User: A lone phenylalanine stands out in this site, the only aromatic residue on a largely charged surface. The target is a DksA/TraR C4-type zinc finger domain protein from Chloroflexota.

Target sequence: MAKKGSKAQLEKLELERQQTLAELERLKKELSAEIEMDDVDDSASDLIERDKTQAIIFTLERRLEEIDHAIKHAQENRYGICERCGKEIEPERLEIFPEATLCVACKRETERLARMQRAED

Starting minibinder, 94 residues: GLSASLEDYQAVLERYAQYRSGFAIDPDATPEDLAEYFKNYGYSDDDIIGEEEIELDGETYRLQAVKDKENGNYYFLLLDSDGNIISPAKLKAR

Here is the predicted structure of the unmutated complex.
Amino acid sequence: MAKKGSKAQLEKLELERQQTLAELERLKKELSAEIEMDDVDDSASDLIERDKTQAIIFTLERRLEEIDHAIKHAQENRYGICERCGKEIEPERLEIFPEATLCVACKRETERLARMQRAED
Amino acid sequence: GLSASLEDYQAVLERYAQYRSGFAIDPDATPEDLAEYFKNYGYSDDDIIGEEEIELDGETYRLQAVKDKENGNYYFLLLDSDGNIISPAKLKAR
């Protein structure tokens, strides 16, 4: 059956999703308006700000994907269970990262493997 | 490529915390005081509750989330490739 607090956590994830999406839409609209207005002004300061806005947009898009993955996990009554090893995810980790689907150990191993892969390239 | 400043690192941590529900960076816990704290007392692998990679200006950094068992506080630690703390921040409820 559902894990303790699964419905409440699903509602929390849905709220975070809507907040993240709203911020993403705001930044994309802001970026589009800047492009239309800056056709004659290409100062280094303006270019740096647009690059920062783009980076924030990429970060939010990745976060939205993580939230959607966690929502699917919660809907399948697997919230709080590590999708890699099947152990319970640390409660203190879920407090900071409610969208976590991996326990600390598996998350760190995944990050370690990604660093090794980049070093080989 | 090493032009990122302490202000840039803190801004990264602040934006990262902002995207987590219910958390902000505690402005009363300065990066200098926190760096001295972790230099003197350290933290163990058992204190780590999260780890992610973050890009800033084309450079890749590691972010570790830590719950210090001695004081119960949550921290974000930005690490370089060698594992040195380059910018710490204390979390607080918003």
């Amino acid at each position: 059956m559902a894990k303790k607090g699964s419905k409440a956590q699903l509602e929390k994830l849905e709220l975070e999703r809507q907040q993240t999406l709203a911020e993403l839409e705001r930044l994309k609209k802001e970026l589009s308006a800047e492009i239309e207005m800056d056709d004659v002004d290409d100062s280094a300061s303006d270019l740096i700000e647009r690059d920062k806005t783009q980076a924030i947009i990429f970060t939010l898009e990745r976060r939205l994907e993580e939230i959607d993955h966690a929502i699917k996990h919660a809907q399948e009554n697997r919230y709080g269970i590590c999708e890699r090893c099947g152990k319970e995810i640390e409660p203190e980790r879920l407090e900071i990262f409610p969208e976590a689907t991996l326990c600390v150990a598996c998350k760190r191993e995944t990050e370690r493997l990604a660093r090794m892969q980049r070093a080989e390239d | 490529g090493l032009s990122a400043s302490l202000e840039d690192y803190q801004a990264v941590l602040e934006r990262y915390a902002q995207y987590r529900s219910g958390f902000a960076i505690d402005p009363d816990a300065t990066p200098e005081d926190l760096a001295e704290y972790f230099k003197n007392y350290g933290y163990s692998d058992d204190d780590i509750i999260g780890e992610e990679e973050i890009e800033l200006d084309g450079e890749t950094y590691r972010l570790q989330a830590v719950k210090d068992k001695e004081n119960g506080n949550y921290y974000f630690l930005l690490l370089d490739s060698d594992g040195n703390i380059i910018s710490p921040a204390k979390l607080k409820a918003r």

Advisor: That is the target's F97, in a loop beside the helix carrying E92, R93 and I96. All structures and outcomes here come from computer prediction, with nothing measured at the bench.

User: What does E53→Q do in the binder's second strand?

Advisor: It leaves predicted binding about level and is not kept. Glutamine gives up a salt bridge to target R118, but escapes the like charge of target E111 and gains a backbone hydrogen bond with target R62. These effects may cancel.

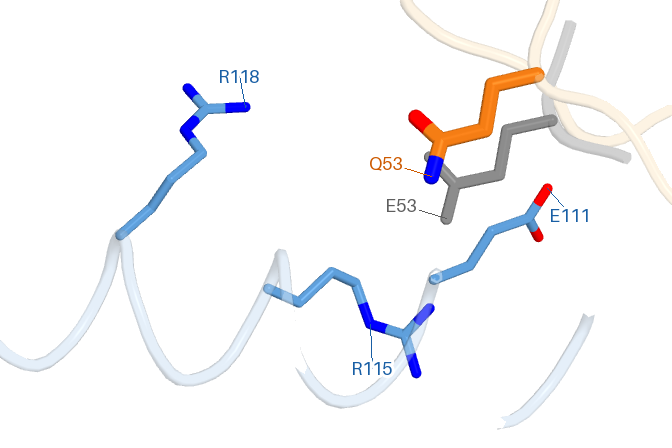
E53→Q near target E111, R115 and R118, with the old side chain gray, the new one orange and target residues blue. Here and below, any dashes link polar atoms that lie close in one sampled model; some don't hold up in repeat predictions, and the text doesn't count them.

User: And L63→I, in the third strand?

Advisor: It is predicted to stabilize the complex and becomes the working design. Neither side chain steadily touches the target, so any effect is presumably indirect, perhaps through isoleucine's preference for strands. Elsewhere, binder D8 and V12 now meet target I48 and K52, respectively.

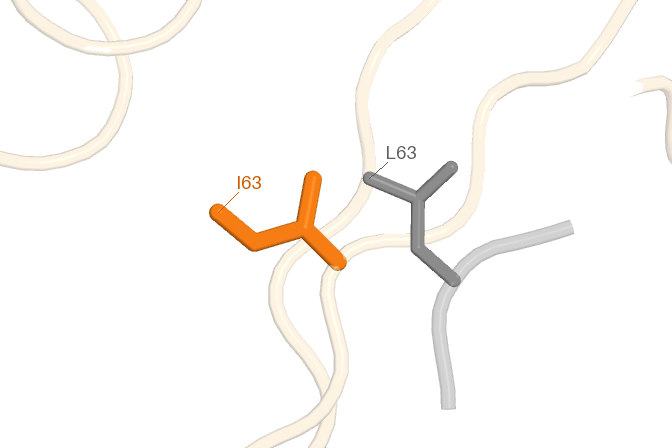
L63→I, with no target residue close enough to be drawn.

User: How about L2→P, near the N terminus?

Advisor: The calculation shows no real difference, and the working design stands. Leucine rests against target I48, while proline makes no steady contact, suggesting that this hydrophobic contact is dispensable.

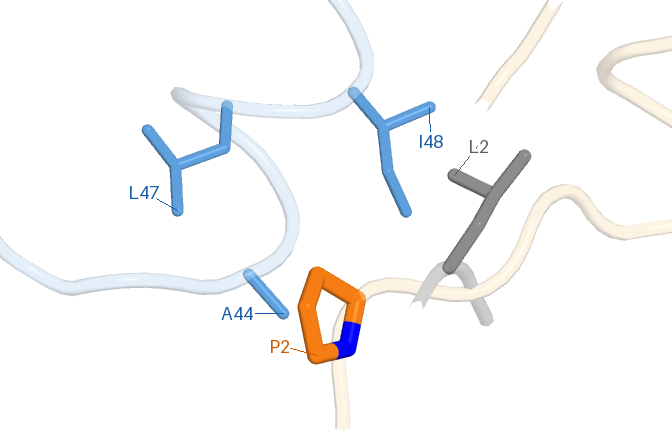
L2→P beside target A44, L47 and I48.

User: What happens with I49→H/G50→M/I54→D, along the second strand?

Advisor: This design comes out far behind in the prediction and is dropped. Histidine preserves the contacts with target E92 and R93, and methionine reaches target F97. Aspartate, however, loses isoleucine's packing against target A55 and T59. That loss is a plausible cost, but the changes cannot be separated.

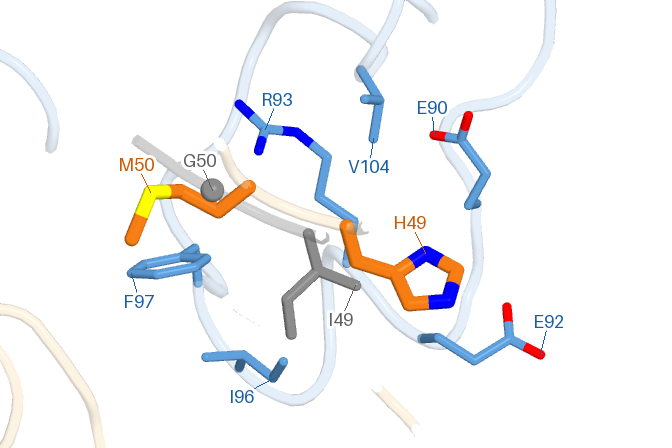
I49→H/G50→M among target E90, E92, R93, I96, F97 and V104.

User: What about R15→G in the first helix?

Advisor: It gives a poorer predicted binder, so arginine stays. Glycine loses both the salt bridge to target E30 and the packing against target I56. It also tends to loosen helices, which may explain why binder D8 and V12 lose contacts too.

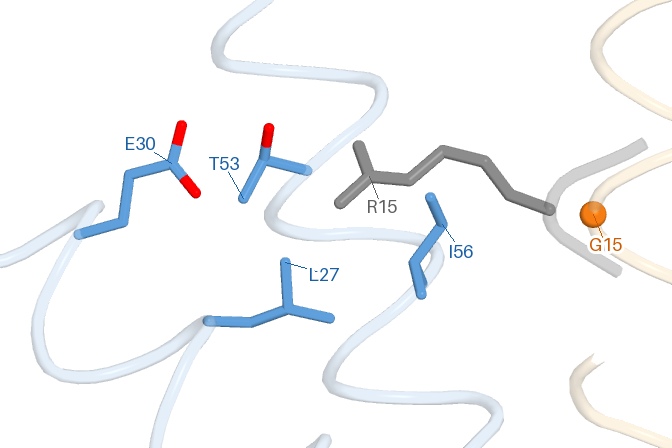
R15→G facing target L27, E30, T53 and I56.

User: And R15→H/I48→Q/I49→E?

Advisor: The combination is strongly disfavored by the calculation and is discarded. It replaces the binder's partners for target E30, I56, E92 and R93, making both isoleucines polar. The model cannot place this binder reliably, so there are no new contacts to interpret.

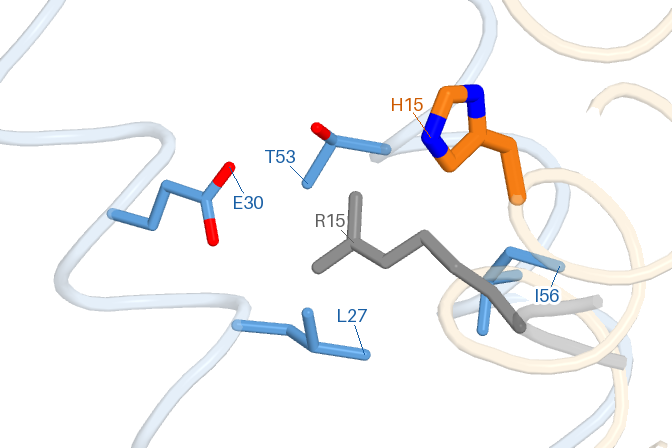
R15→H near target L27, E30, T53 and I56, with the variant laid onto the earlier design's pose.

User: How does the loop change D45→V fare?

Advisor: It is predicted to destabilize the complex and is not adopted. Aspartate forms a salt bridge with target R108, whereas valine only grazes it. The arginine seems to favor an acidic partner here.

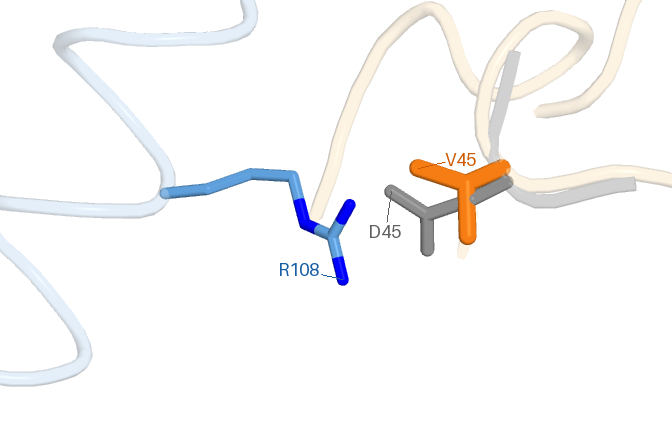
D45→V next to target R108.

User: What comes of I48→T/E53→K/L56→R?

Advisor: The set is predicted to be very damaging and is rejected. Threonine gains a hydrogen bond to target R108. But lysine trades salt bridges with target R115 and R118 for a like charge near R118, and arginine exchanges packing on target D51 and K52 for a like charge near K52. Repulsion is a likely contributor, though no change is isolated.

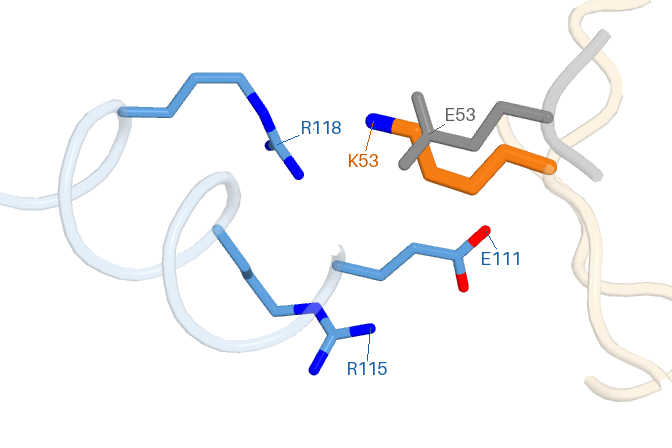
E53→K near target E111, R115 and R118.

User: And F76→W in the fourth strand?

Advisor: That makes a much poorer predicted binder, and phenylalanine is retained. It nestles against target I96 and F97, while tryptophan merely brushes I96. The larger ring probably fits this hydrophobic patch badly.

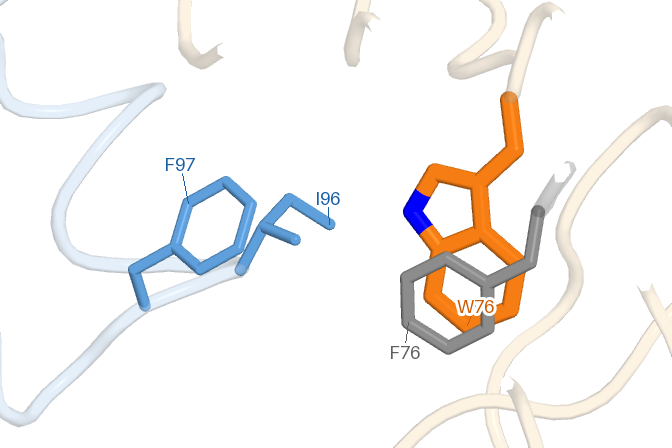
F76→W beside target I96 and F97.

User: What about nearby Y74→R?

Advisor: It is predicted to be tolerated, with no gain to carry forward. Arginine turns the hydrogen bond with target E95 into a salt bridge and still lies against target I96. The new pairing may offset lost packing, both here against target E92 and between binder F76 and target F97.

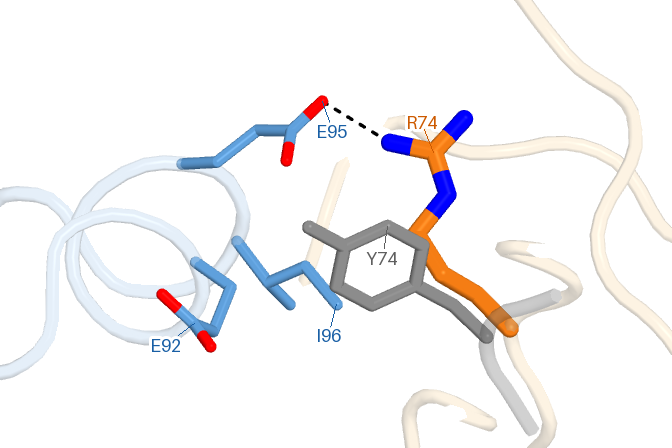
Y74→R with target E92, E95 and I96.

User: What does L2→A do?

Advisor: The prediction hardly moves, so the working design is unchanged. Alanine loses target I48 and only skims target A44. As with proline, leucine's bulk appears unnecessary.

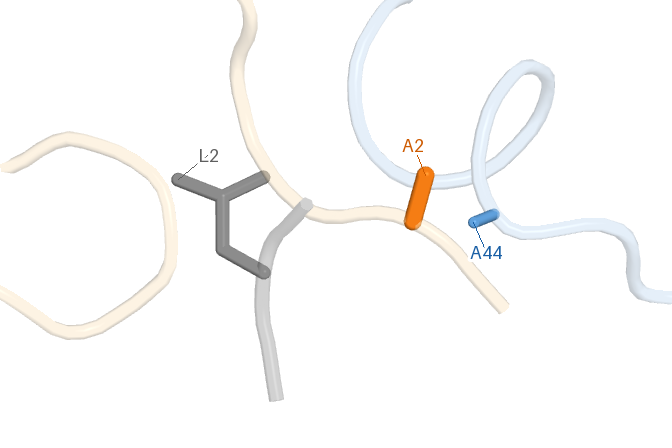
L2→A near target A44, with the old binder laid onto the new pose.

User: And L2→P/G50→N/D57→N?

Advisor: This design comes out ahead in the prediction and becomes the working design. Where glycine offered only glancing contact, N50 hydrogen-bonds to target R93 and leans on target F97. N57 keeps the backbone hydrogen bond with target D51 while removing a like charge, and P2 touches target A44 and I48. Proline alone was neutral, which points toward the asparagines without singling out either.

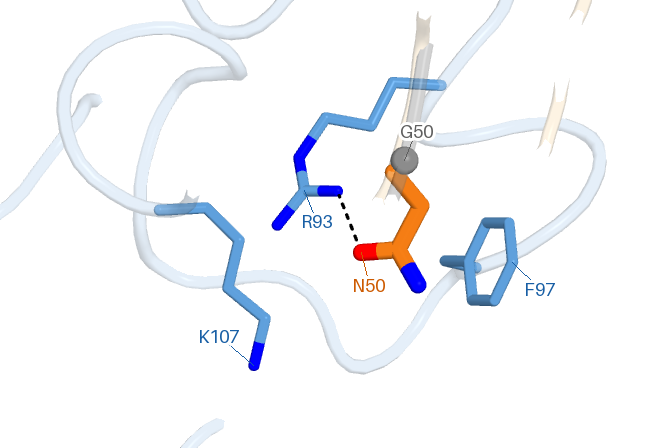
G50→N among target R93, F97 and K107.

User: How does I49→R fare?

Advisor: It is predicted to destabilize the complex severely, so isoleucine remains. Arginine keeps the packing against target E92 and R93 and the backbone hydrogen bond to R93, so the local contacts do not explain the result. Every design replacing I49 has done badly, perhaps because a branched, nonpolar side chain best supports this strand.

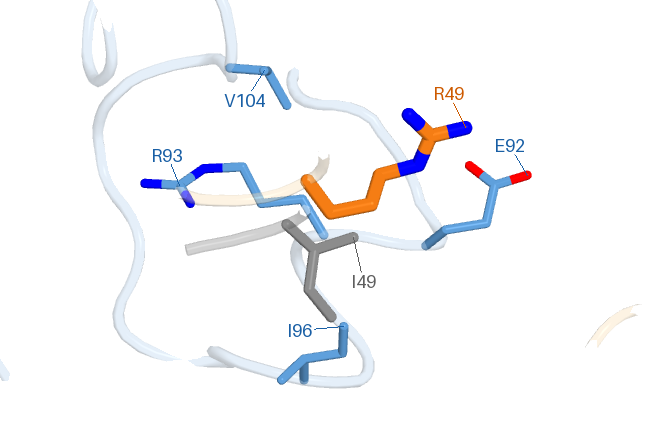
I49→R near target E92, R93, I96 and V104.

User: What about E51→D/N57→E/Q64→Y?

Advisor: The calculation disfavors it, and it is set aside. The shorter aspartate retains the salt bridges to target R108 and R115, and tyrosine, like glutamine, only grazes R108. Glutamate at 57 loses the backbone hydrogen bond with target D51, and the whole binder shifts. That lost bond may matter, but no single change can be blamed.

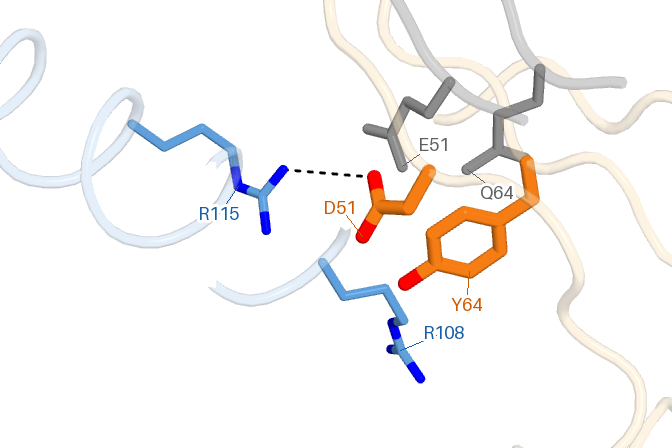
E51→D/Q64→Y beside target R108 and R115.

User: And I48→V in the binder?

Advisor: It comes out about even in the prediction and is not taken up. Valine sits against target R108 as isoleucine does, so the extra carbon seems to add little.

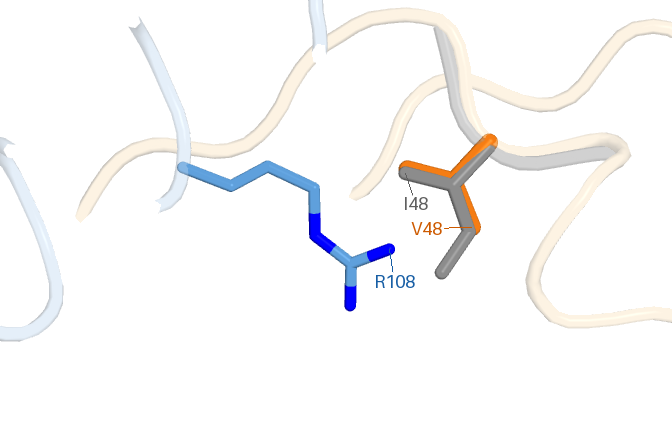
I48→V against target R108.

User: What happens with V12→F/R15→E/G22→S?

Advisor: Together they are predicted to be neutral, leaving the working design in place. Phenylalanine extends valine's contact with target K52 to A55 and I56, and serine, unlike glycine, hydrogen-bonds to the target backbone at E95 and I96. Glutamate loses the salt bridge to target E30 but still covers I56, which G15 did not. Either that packing is what counts at 15, or the other changes compensate.

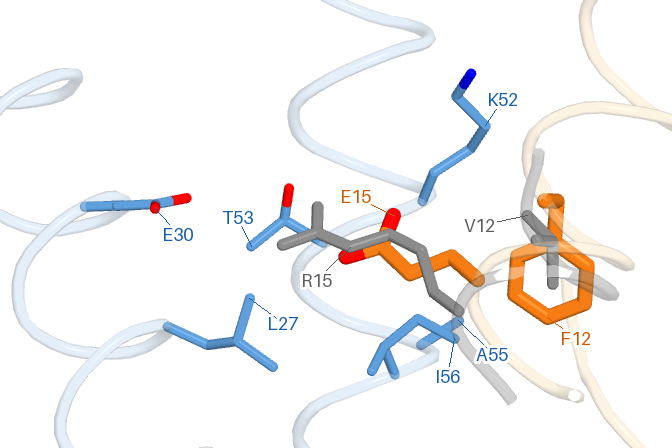
V12→F/R15→E facing target L27, E30, K52, T53, A55 and I56.

User: Which design is best overall?

Advisor: The one carrying L2→P/G50→N/D57→N/L63→I. It is a far better predicted binder than the start, with a confidently modelled interface.

Final sequence: GPSASLEDYQAVLERYAQYRSGFAIDPDATPEDLAEYFKNYGYSDDDIINEEEIELNGETYRIQAVKDKENGNYYFLLLDSDGNIISPAKLKAR

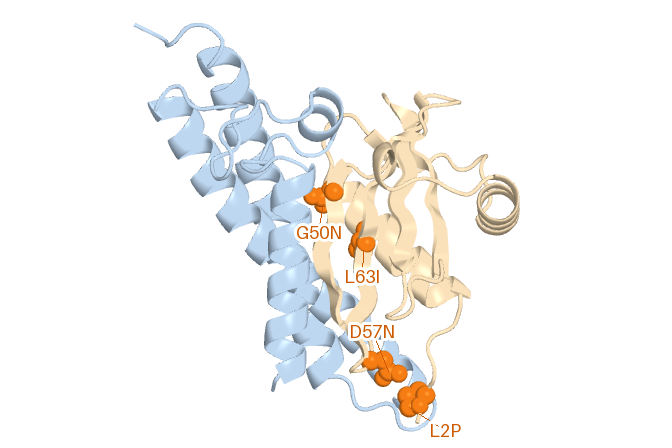
The final complex, with the target pale blue, the binder pale orange and side chains that differ from the start as orange spheres.

User: So what does this target want from a binder?

Advisor: The predictions favor close-fitting hydrophobic residues around target R93, I96 and F97: isoleucine at binder 49 and phenylalanine at 76. Tyrosine or arginine serves at 74, beside target E95. Binder 15 appears to need a side chain long enough to reach target I56, and isoleucine is preferred to leucine at 63, away from the interface.

Target R108, R115 and R118 are met by acids at binder 45, 51 and 53, although 53 also accepts glutamine. Asparagines at 50 and 57 are favored as part of a combination, while position 2 is permissive and 48 accepts valine.

The calculations argue against glycine at 15, valine at 45, arginine at 49 and tryptophan at 76. With less certainty, they also discourage aspartate at 54 and positive charges at 53 and 56, where the target is already basic.